Designing a nanobody against the bacterial RNA-binding protein KhpA

KhpA, the target: MTQTVQATLEKLVKALVEHPEEVVITPIEGDGTVVFEVQVNPEDSGKIIGKKGRTINALRTIIRSSANTGTKKVIMELVG

The starting nanobody, numbered sequentially rather than by an antibody scheme: EVQLVESGGGLVQPGRSLTLSCAASGFTVSDYFMGWYRQAPGKQRELVAAIYEEILYYADSVKGRFTISRDNAKNSIYLQMNSLRPEDTALYYCARISDDGGGDADVWGQGTQVTVSS

Modelled complex:
Amino acid sequence: MTQTVQATLEKLVKALVEHPEEVVITPIEGDGTVVFEVQVNPEDSGKIIGKKGRTINALRTIIRSSANTGTKKVIMELVG
Amino acid sequence: EVQLVESGGGLVQPGRSLTLSCAASGFTVSDYFMGWYRQAPGKQRELVAAIYEEILYYADSVKGRFTISRDNAKNSIYLQMNSLRPEDTALYYCARISDDGGGDADVWGQGTQVTVSS
């Protein structure tokens, strides 16, 4: 489940940015939370942060679906 | 009227902590990416942290030391700054990040000064 969410997030994030080769996703598992730490090129953080509507809703849907099917809360943490 | 009001800045020693607060009025903070920017003398203003729902952002330079949070009941965001360094000295701004896809802020507070010095 974590690997499937990670792969889906990776595909979506790479589609949003200008430097997909610099996208690195690392899952960090805790006692009730999985944090997906997403590293991007600093020039690309605005492509994700400033989005509204379809794109950010797709990210939220993936995150929320993982929370609904798992025992852990899922958070996306972008680093750039 | 749309307003952001920051507080919590001050003079602290290296290694200490501060909490910045930002109270919003005229809009609901949970509807937007909200962010903390900083500008050191002679430098460009940079985004250091942002929050929207389950999606967070941190600049690499503050990751692990700074934590952004949101309190919807108080219509406010916060920046917990731990392990402060002289390089963190800057004017810190709360901002609402535009939803036009560019990642630029469209509402700014007046800023609160953080000075880290021995």

Every structure and every verdict on binding here comes from a computed prediction, not a measurement.

1. The first variant combined L56T in the nanobody's CDR2 with D100S in CDR3, and predicted affinity fell sharply from the starting level. L56 had rested against target I75 and E77 while its backbone hydrogen-bonded to M76 and L78 of the same strand. D100 had only grazed target G50. The variant could not be placed reliably on KhpA. Lost leucine packing is a plausible cause, but neither substitution was tested alone.

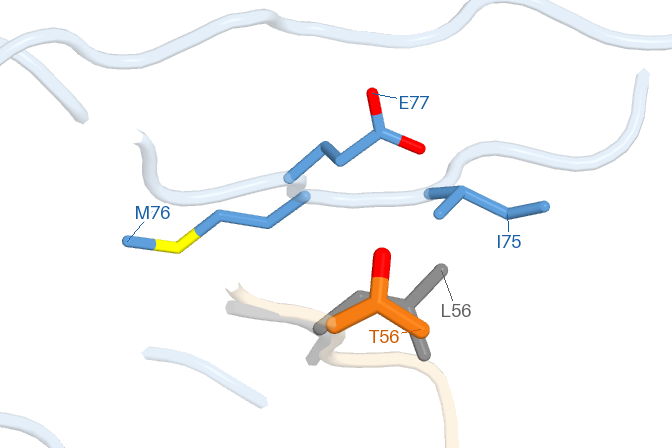
L56T overlaid on the earlier design's pose near target I75, M76 and E77, with the old side chain gray, the new one orange and target residues blue. Throughout, dashed lines are the polar contacts of just the one model drawn; the description keeps to bonds found in a majority of the models.

2. Y58F, in CDR2, scored level with the starting design. Phenylalanine kept the contact with target E77 and the backbone hydrogen bonds to L78 and G80, suggesting that the hydroxyl contributed little. Nanobody Y57 gained a contact with target G80, while framework D60 lost its backbone bond to that residue and framework K63 lost its salt bridge to target E77. The substitution was not kept.

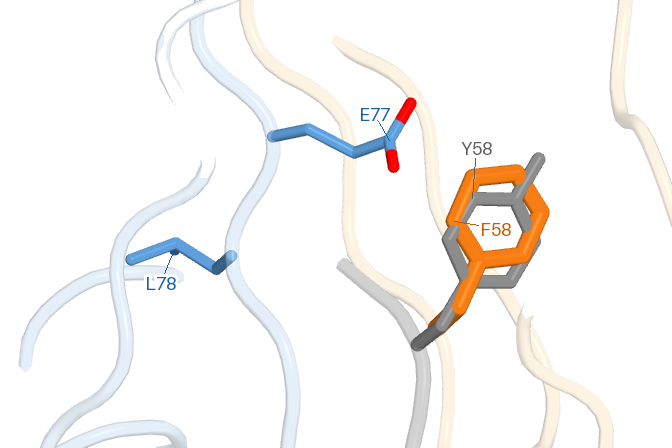
Y58F beside target E77 and L78.

3. Y52R in CDR2 together with D99L in CDR3 made a much poorer predicted binder than the starting design. Y52 had lain against target I56 and R60, hydrogen-bonding to the latter, and D99 had formed a salt bridge with target K52. No dependable pose emerged. Arginine would bring a positive charge close to R60 and leucine cannot pair with a lysine's charge, so either change could have been responsible.

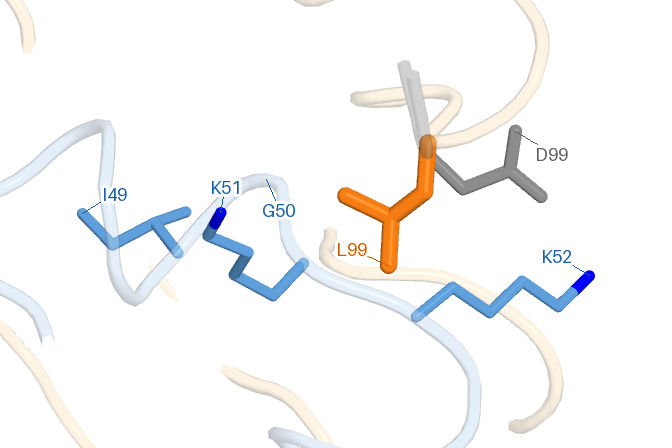
D99L overlaid on the earlier pose, with target I49, G50, K51 and K52.

4. With L56Y, predicted affinity stayed about where it was, and the starting design remained the best design so far. Tyrosine covered target I75 and E77 as leucine had, and the backbone bonds to M76 and L78 persisted. This position along the target strand apparently had room for a ring but gained nothing from it.

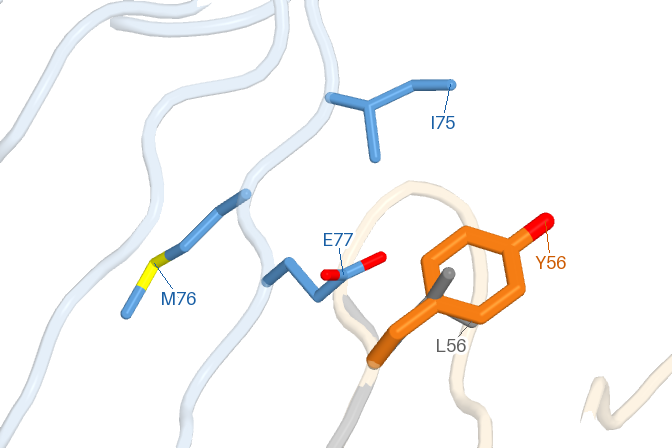
L56Y against target I75, M76 and E77.

5. E53D in CDR2 and G103M in CDR3 brought a large predicted gain. E53 had hardly reached target R60 and R64, whereas the shorter aspartate formed salt bridges with both. G103 had only brushed target G46 and G50, while methionine laid a flexible, nonpolar side chain across S45, G46 and I49. Among other shifts, nanobody F33 picked up target G50 and nanobody G102 made a backbone bond to G46, although Y52 lost touch with target I56. Both charge pairing and added packing may have helped, and both substitutions were carried forward.

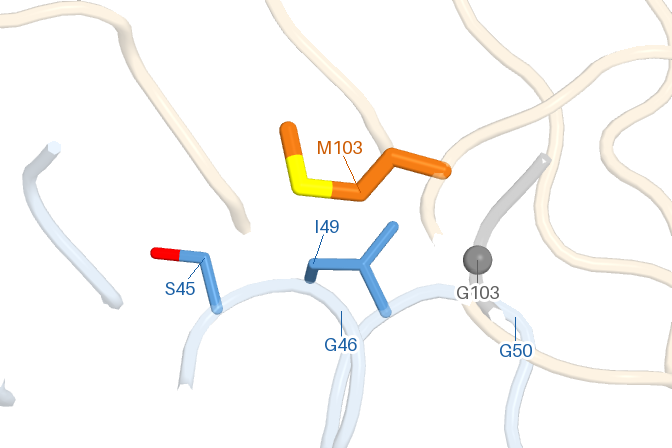
G103M with target S45, G46, I49 and G50.

6. Y52W plus Y58V left the modelled interaction about as strong as in the new best design so far. Tryptophan gave up the hydrogen bond to target R60 but still leaned on that residue and also reached target I56. Valine kept the backbone bonds to target L78 and G80 and touched V79 as well as E77. Backbone pairing does not require a particular side chain, which may explain the tolerance at nanobody position 58. Neither change was retained.

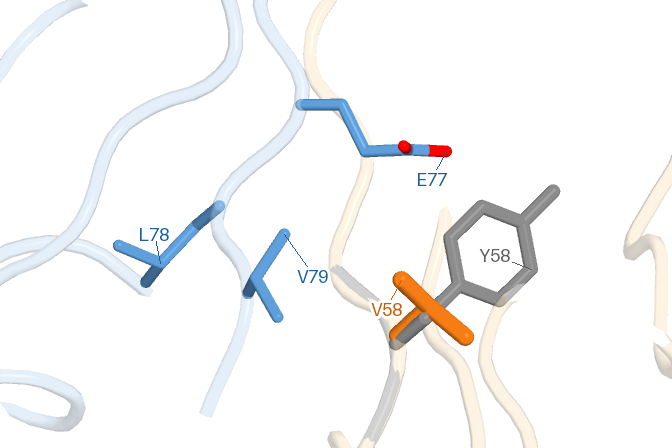
Y58V alongside target E77, L78 and V79.

7. L56Y was tried again, now alongside D53 and M103, and made no appreciable difference to predicted affinity. The packing against target I75 and E77 and the backbone bonds to M76 and L78 were once more preserved. Leucine stayed.

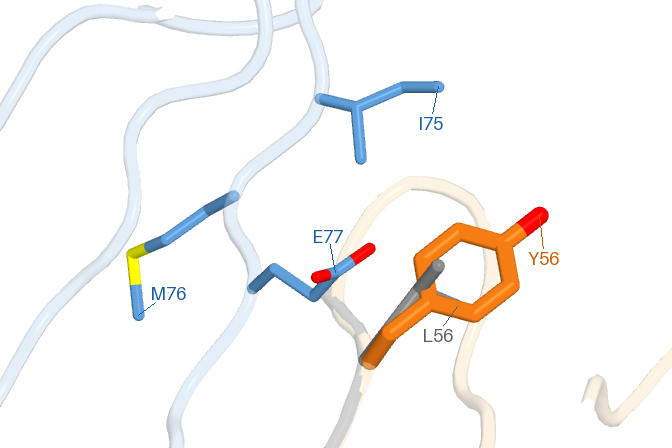
L56Y next to target I75, M76 and E77.

8. The single CDR2 substitution I55D caused a large predicted loss. Nanobody I55 had been in contact with I56 on a target helix, and with aspartate there the complex could not be modelled with confidence. The likely reason is that a carboxylate is costly to strip of water and offers little to a hydrophobic neighbor in return.

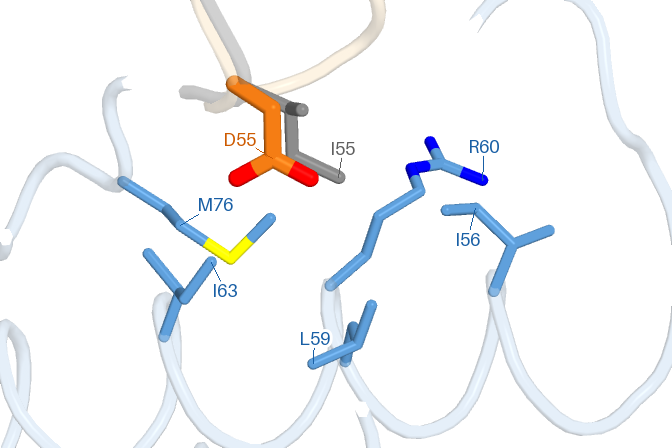
I55D overlaid on the earlier pose, among target I56, L59, R60, I63 and M76.

9. G102K, in CDR3, scored above the best design so far and was carried forward. Glycine's backbone bond to target G46 disappeared, and lysine made no lasting contact with KhpA, so direct contacts do not explain the gain. Elsewhere, nanobody Y32 met target K52 and F33 added target I48 and I56, while D99 lost its salt bridge to target K52. Replacing a flexible glycine may have reshaped CDR3 and let CDR1 settle closer.

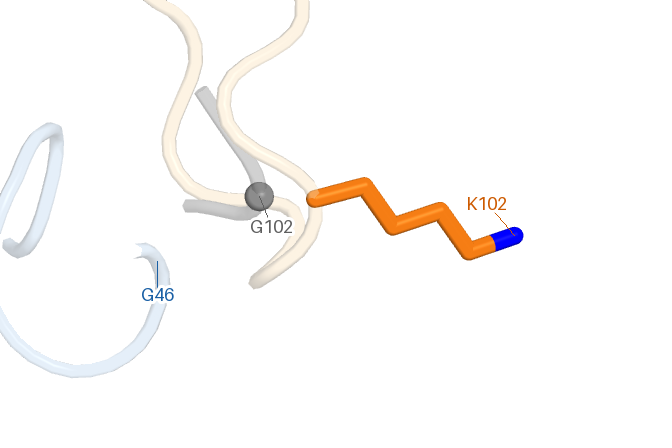
G102K near target G46.

10. M103G restored the original glycine, and the modelled interaction became much weaker. A backbone bond to target G46 took the place of methionine's packing across S45, G46 and I49. CDR1 also lost contacts, Y32 with target K52 and F33 with target I48 and G50, and new contacts from nanobody E54 and Y57 evidently did not compensate. As a lone change, this showed that M103 mattered in its own right, perhaps by also steadying the nearby interface.

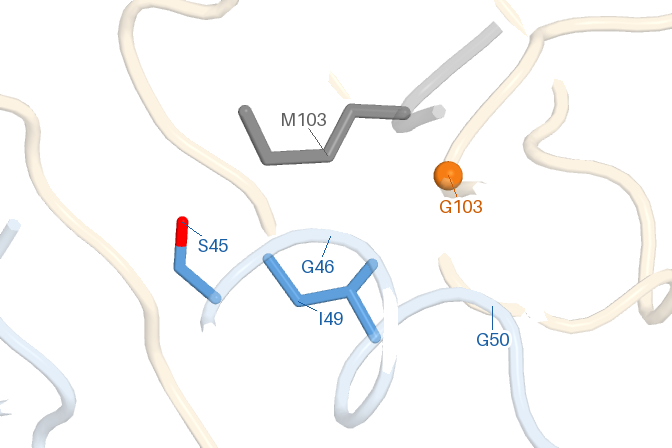
M103G beside target S45, G46, I49 and G50.

11. Predicted affinity fell when Y52F was paired with D53E. Phenylalanine still lay against target R60 but had no hydroxyl to hydrogen-bond with it. Glutamate touched R60 too, yet formed its salt bridge with target R64, where aspartate had paired with R60. Framework D60 also lost its backbone bond to target G80. Removing both polar links to R60 could account for the decline, though the pair did not reveal each substitution's share.

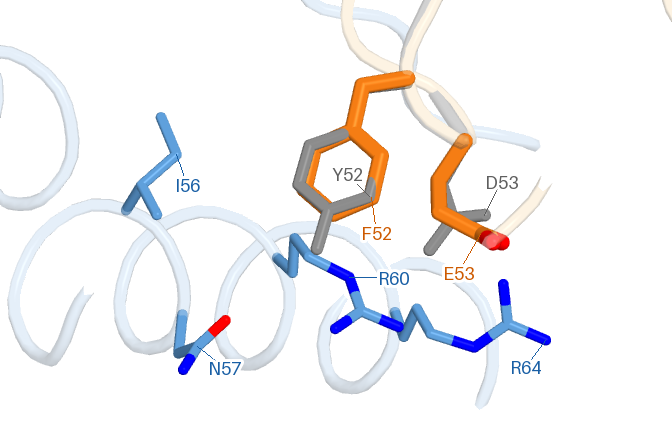
Y52F and D53E with target I56, N57, R60 and R64.

12. A variant carrying F33Y in CDR1 and Y57V in CDR2 scored far below the best design so far. F33 had nestled among target I48, I49, G50 and I56, and Y57 had spanned target I49, L78 and G80. With no trustworthy pose, the cause is uncertain. A hydroxyl may be unwelcome in the largely nonpolar site around F33, and valine may be too short to bridge the target's loop and strand.

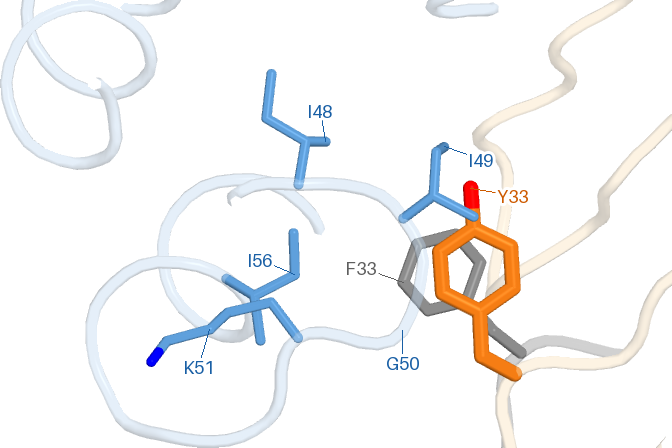
F33Y overlaid on the earlier pose, with target I48, I49, G50, K51 and I56.

13. D53E on its own gave a poorer predicted binder. Glutamate remained in contact with target R60, but the salt bridge was gone. Because the charge was unchanged, geometry is the probable explanation, with the extra methylene carrying the carboxylate out of position. This substitution could therefore have been enough to explain the loss in variant 11.

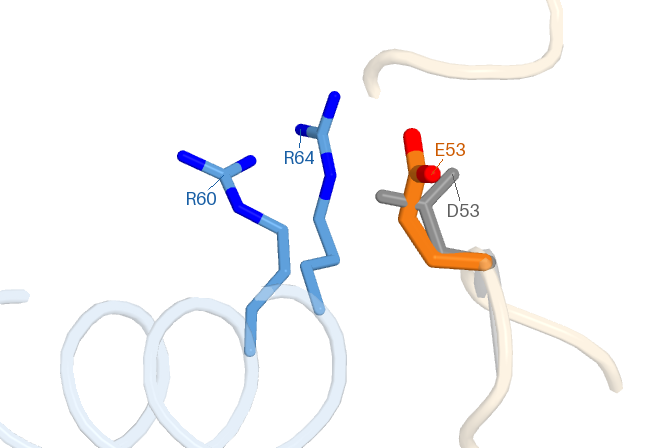
D53E near target R60 and R64.

14. Two CDR2 substitutions, E54I and Y57S, lowered predicted affinity steeply. E54 had rested on target I63 and made a backbone bond to M76, while Y57 had covered target I49, L78 and G80. The variant had no well-defined placement. Serine would leave most of the ring's space empty, and a beta-branched isoleucine might disturb the backbone pairing, but the two effects could not be separated.

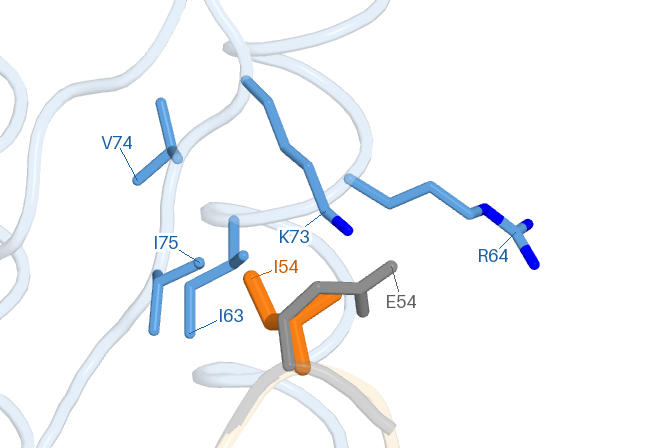
E54I overlaid on the earlier pose, near target I63, R64, K73, V74 and I75.

15. M103K resulted in a predicted loss. Lysine reached the same target residues, S45, G46 and I49, and added a hydrogen bond to S45. In the nanobody framework, L47 gained a contact with target I49 and D60 lost its backbone bond to target G80. Lysine's long chain seemed a partial substitute for methionine, doing less harm than glycine, but its charge probably suited this uncharged patch less well.

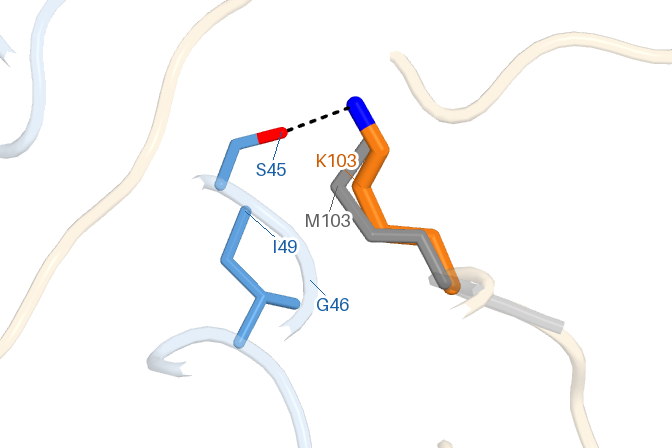
M103K against target S45, G46 and I49.

16. E54L with Y58F scored on a par with the best design so far and was not adopted. Leucine preserved the contact with target I63 and the backbone bond to M76, and also touched target K73. Phenylalanine reproduced the contacts of Y58. A negative charge at nanobody position 54 thus appeared dispensable, which makes Y57S the likelier culprit in variant 14, although leucine and isoleucine differ in shape.

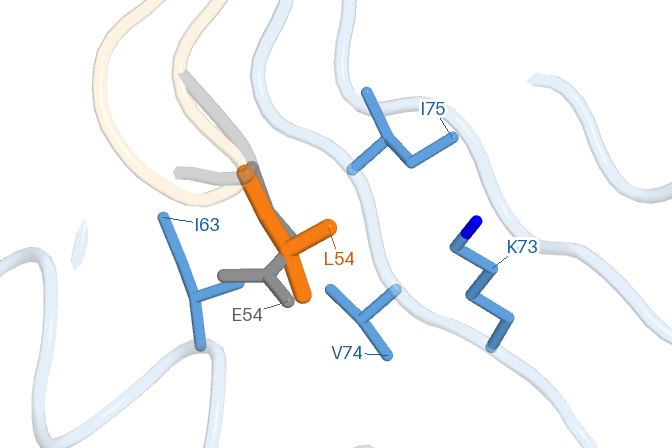
E54L with target I63, K73, V74 and I75.

17. After Y52T, the modelled interaction was far weaker. Tyrosine had both packed against target R60 and hydrogen-bonded to it, and the threonine variant yielded no reliable pose. Threonine has a hydroxyl but lacks the reach and flat face of a ring. Since tryptophan had been tolerated without the hydrogen bond in variant 6, aromatic bulk against the arginine seems the more important feature.

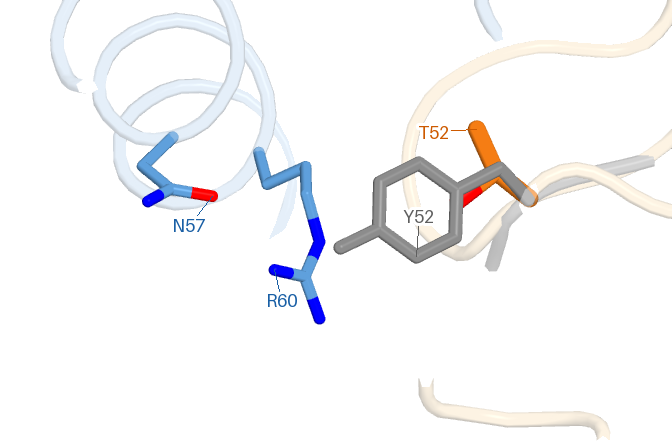
Y52T overlaid on the earlier pose, beside target N57 and R60.

18. D53I combined with Y57E produced a much poorer predicted binder, with no convincing placement on KhpA. Isoleucine cannot make aspartate's salt bridge to target R60, and glutamate would put a charge where tyrosine had met the hydrophobic target residues I49 and L78. Either mismatch might have been sufficient.

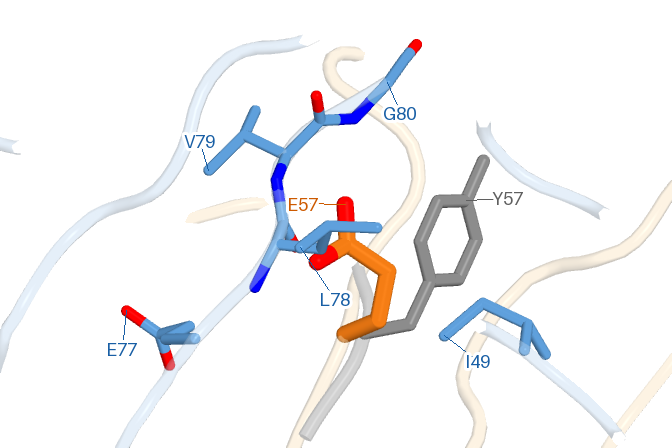
Y57E overlaid on the earlier pose, with target I49, E77, L78, V79 and G80.

The best design overall was variant 9, which carried E53D, G102K and G103M and was a far better predicted binder than the starting nanobody.

Its sequence: EVQLVESGGGLVQPGRSLTLSCAASGFTVSDYFMGWYRQAPGKQRELVAAIYDEILYYADSVKGRFTISRDNAKNSIYLQMNSLRPEDTALYYCARISDDGKMDADVWGQGTQVTVSS

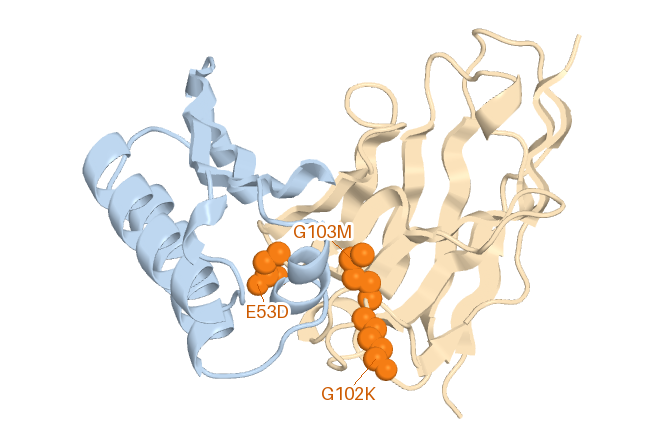
The final complex, with KhpA pale blue, the nanobody pale orange and the side chains changed by E53D, G102K and G103M as orange spheres.

The predictions favor a binder that pairs its CDR2 backbone with KhpA's last strand, using positions 54, 56 and 58 to hydrogen-bond to target M76, L78 and G80. Side chains there had some latitude: leucine at 54, tyrosine at 56 and phenylalanine or valine at 58 all appeared in variants that held level.

Beside that strand, the predictions favor hydrophobic cover. Binder F33 and Y57 flanked target I49, binder I55 met target I56 and I63, and M103 lay across target S45, G46 and I49. Target R60 was best served by an aromatic ring at binder position 52 and aspartate at 53. Lysine was preferred to glycine at 102, apparently for indirect reasons.

The predictions argue against aspartate at binder position 55, glycine or lysine at 103, threonine at 52 and the longer glutamate at 53. Keeping the ring at 57 also looks prudent, since every variant that removed it suffered a large predicted loss, though each carried a second substitution.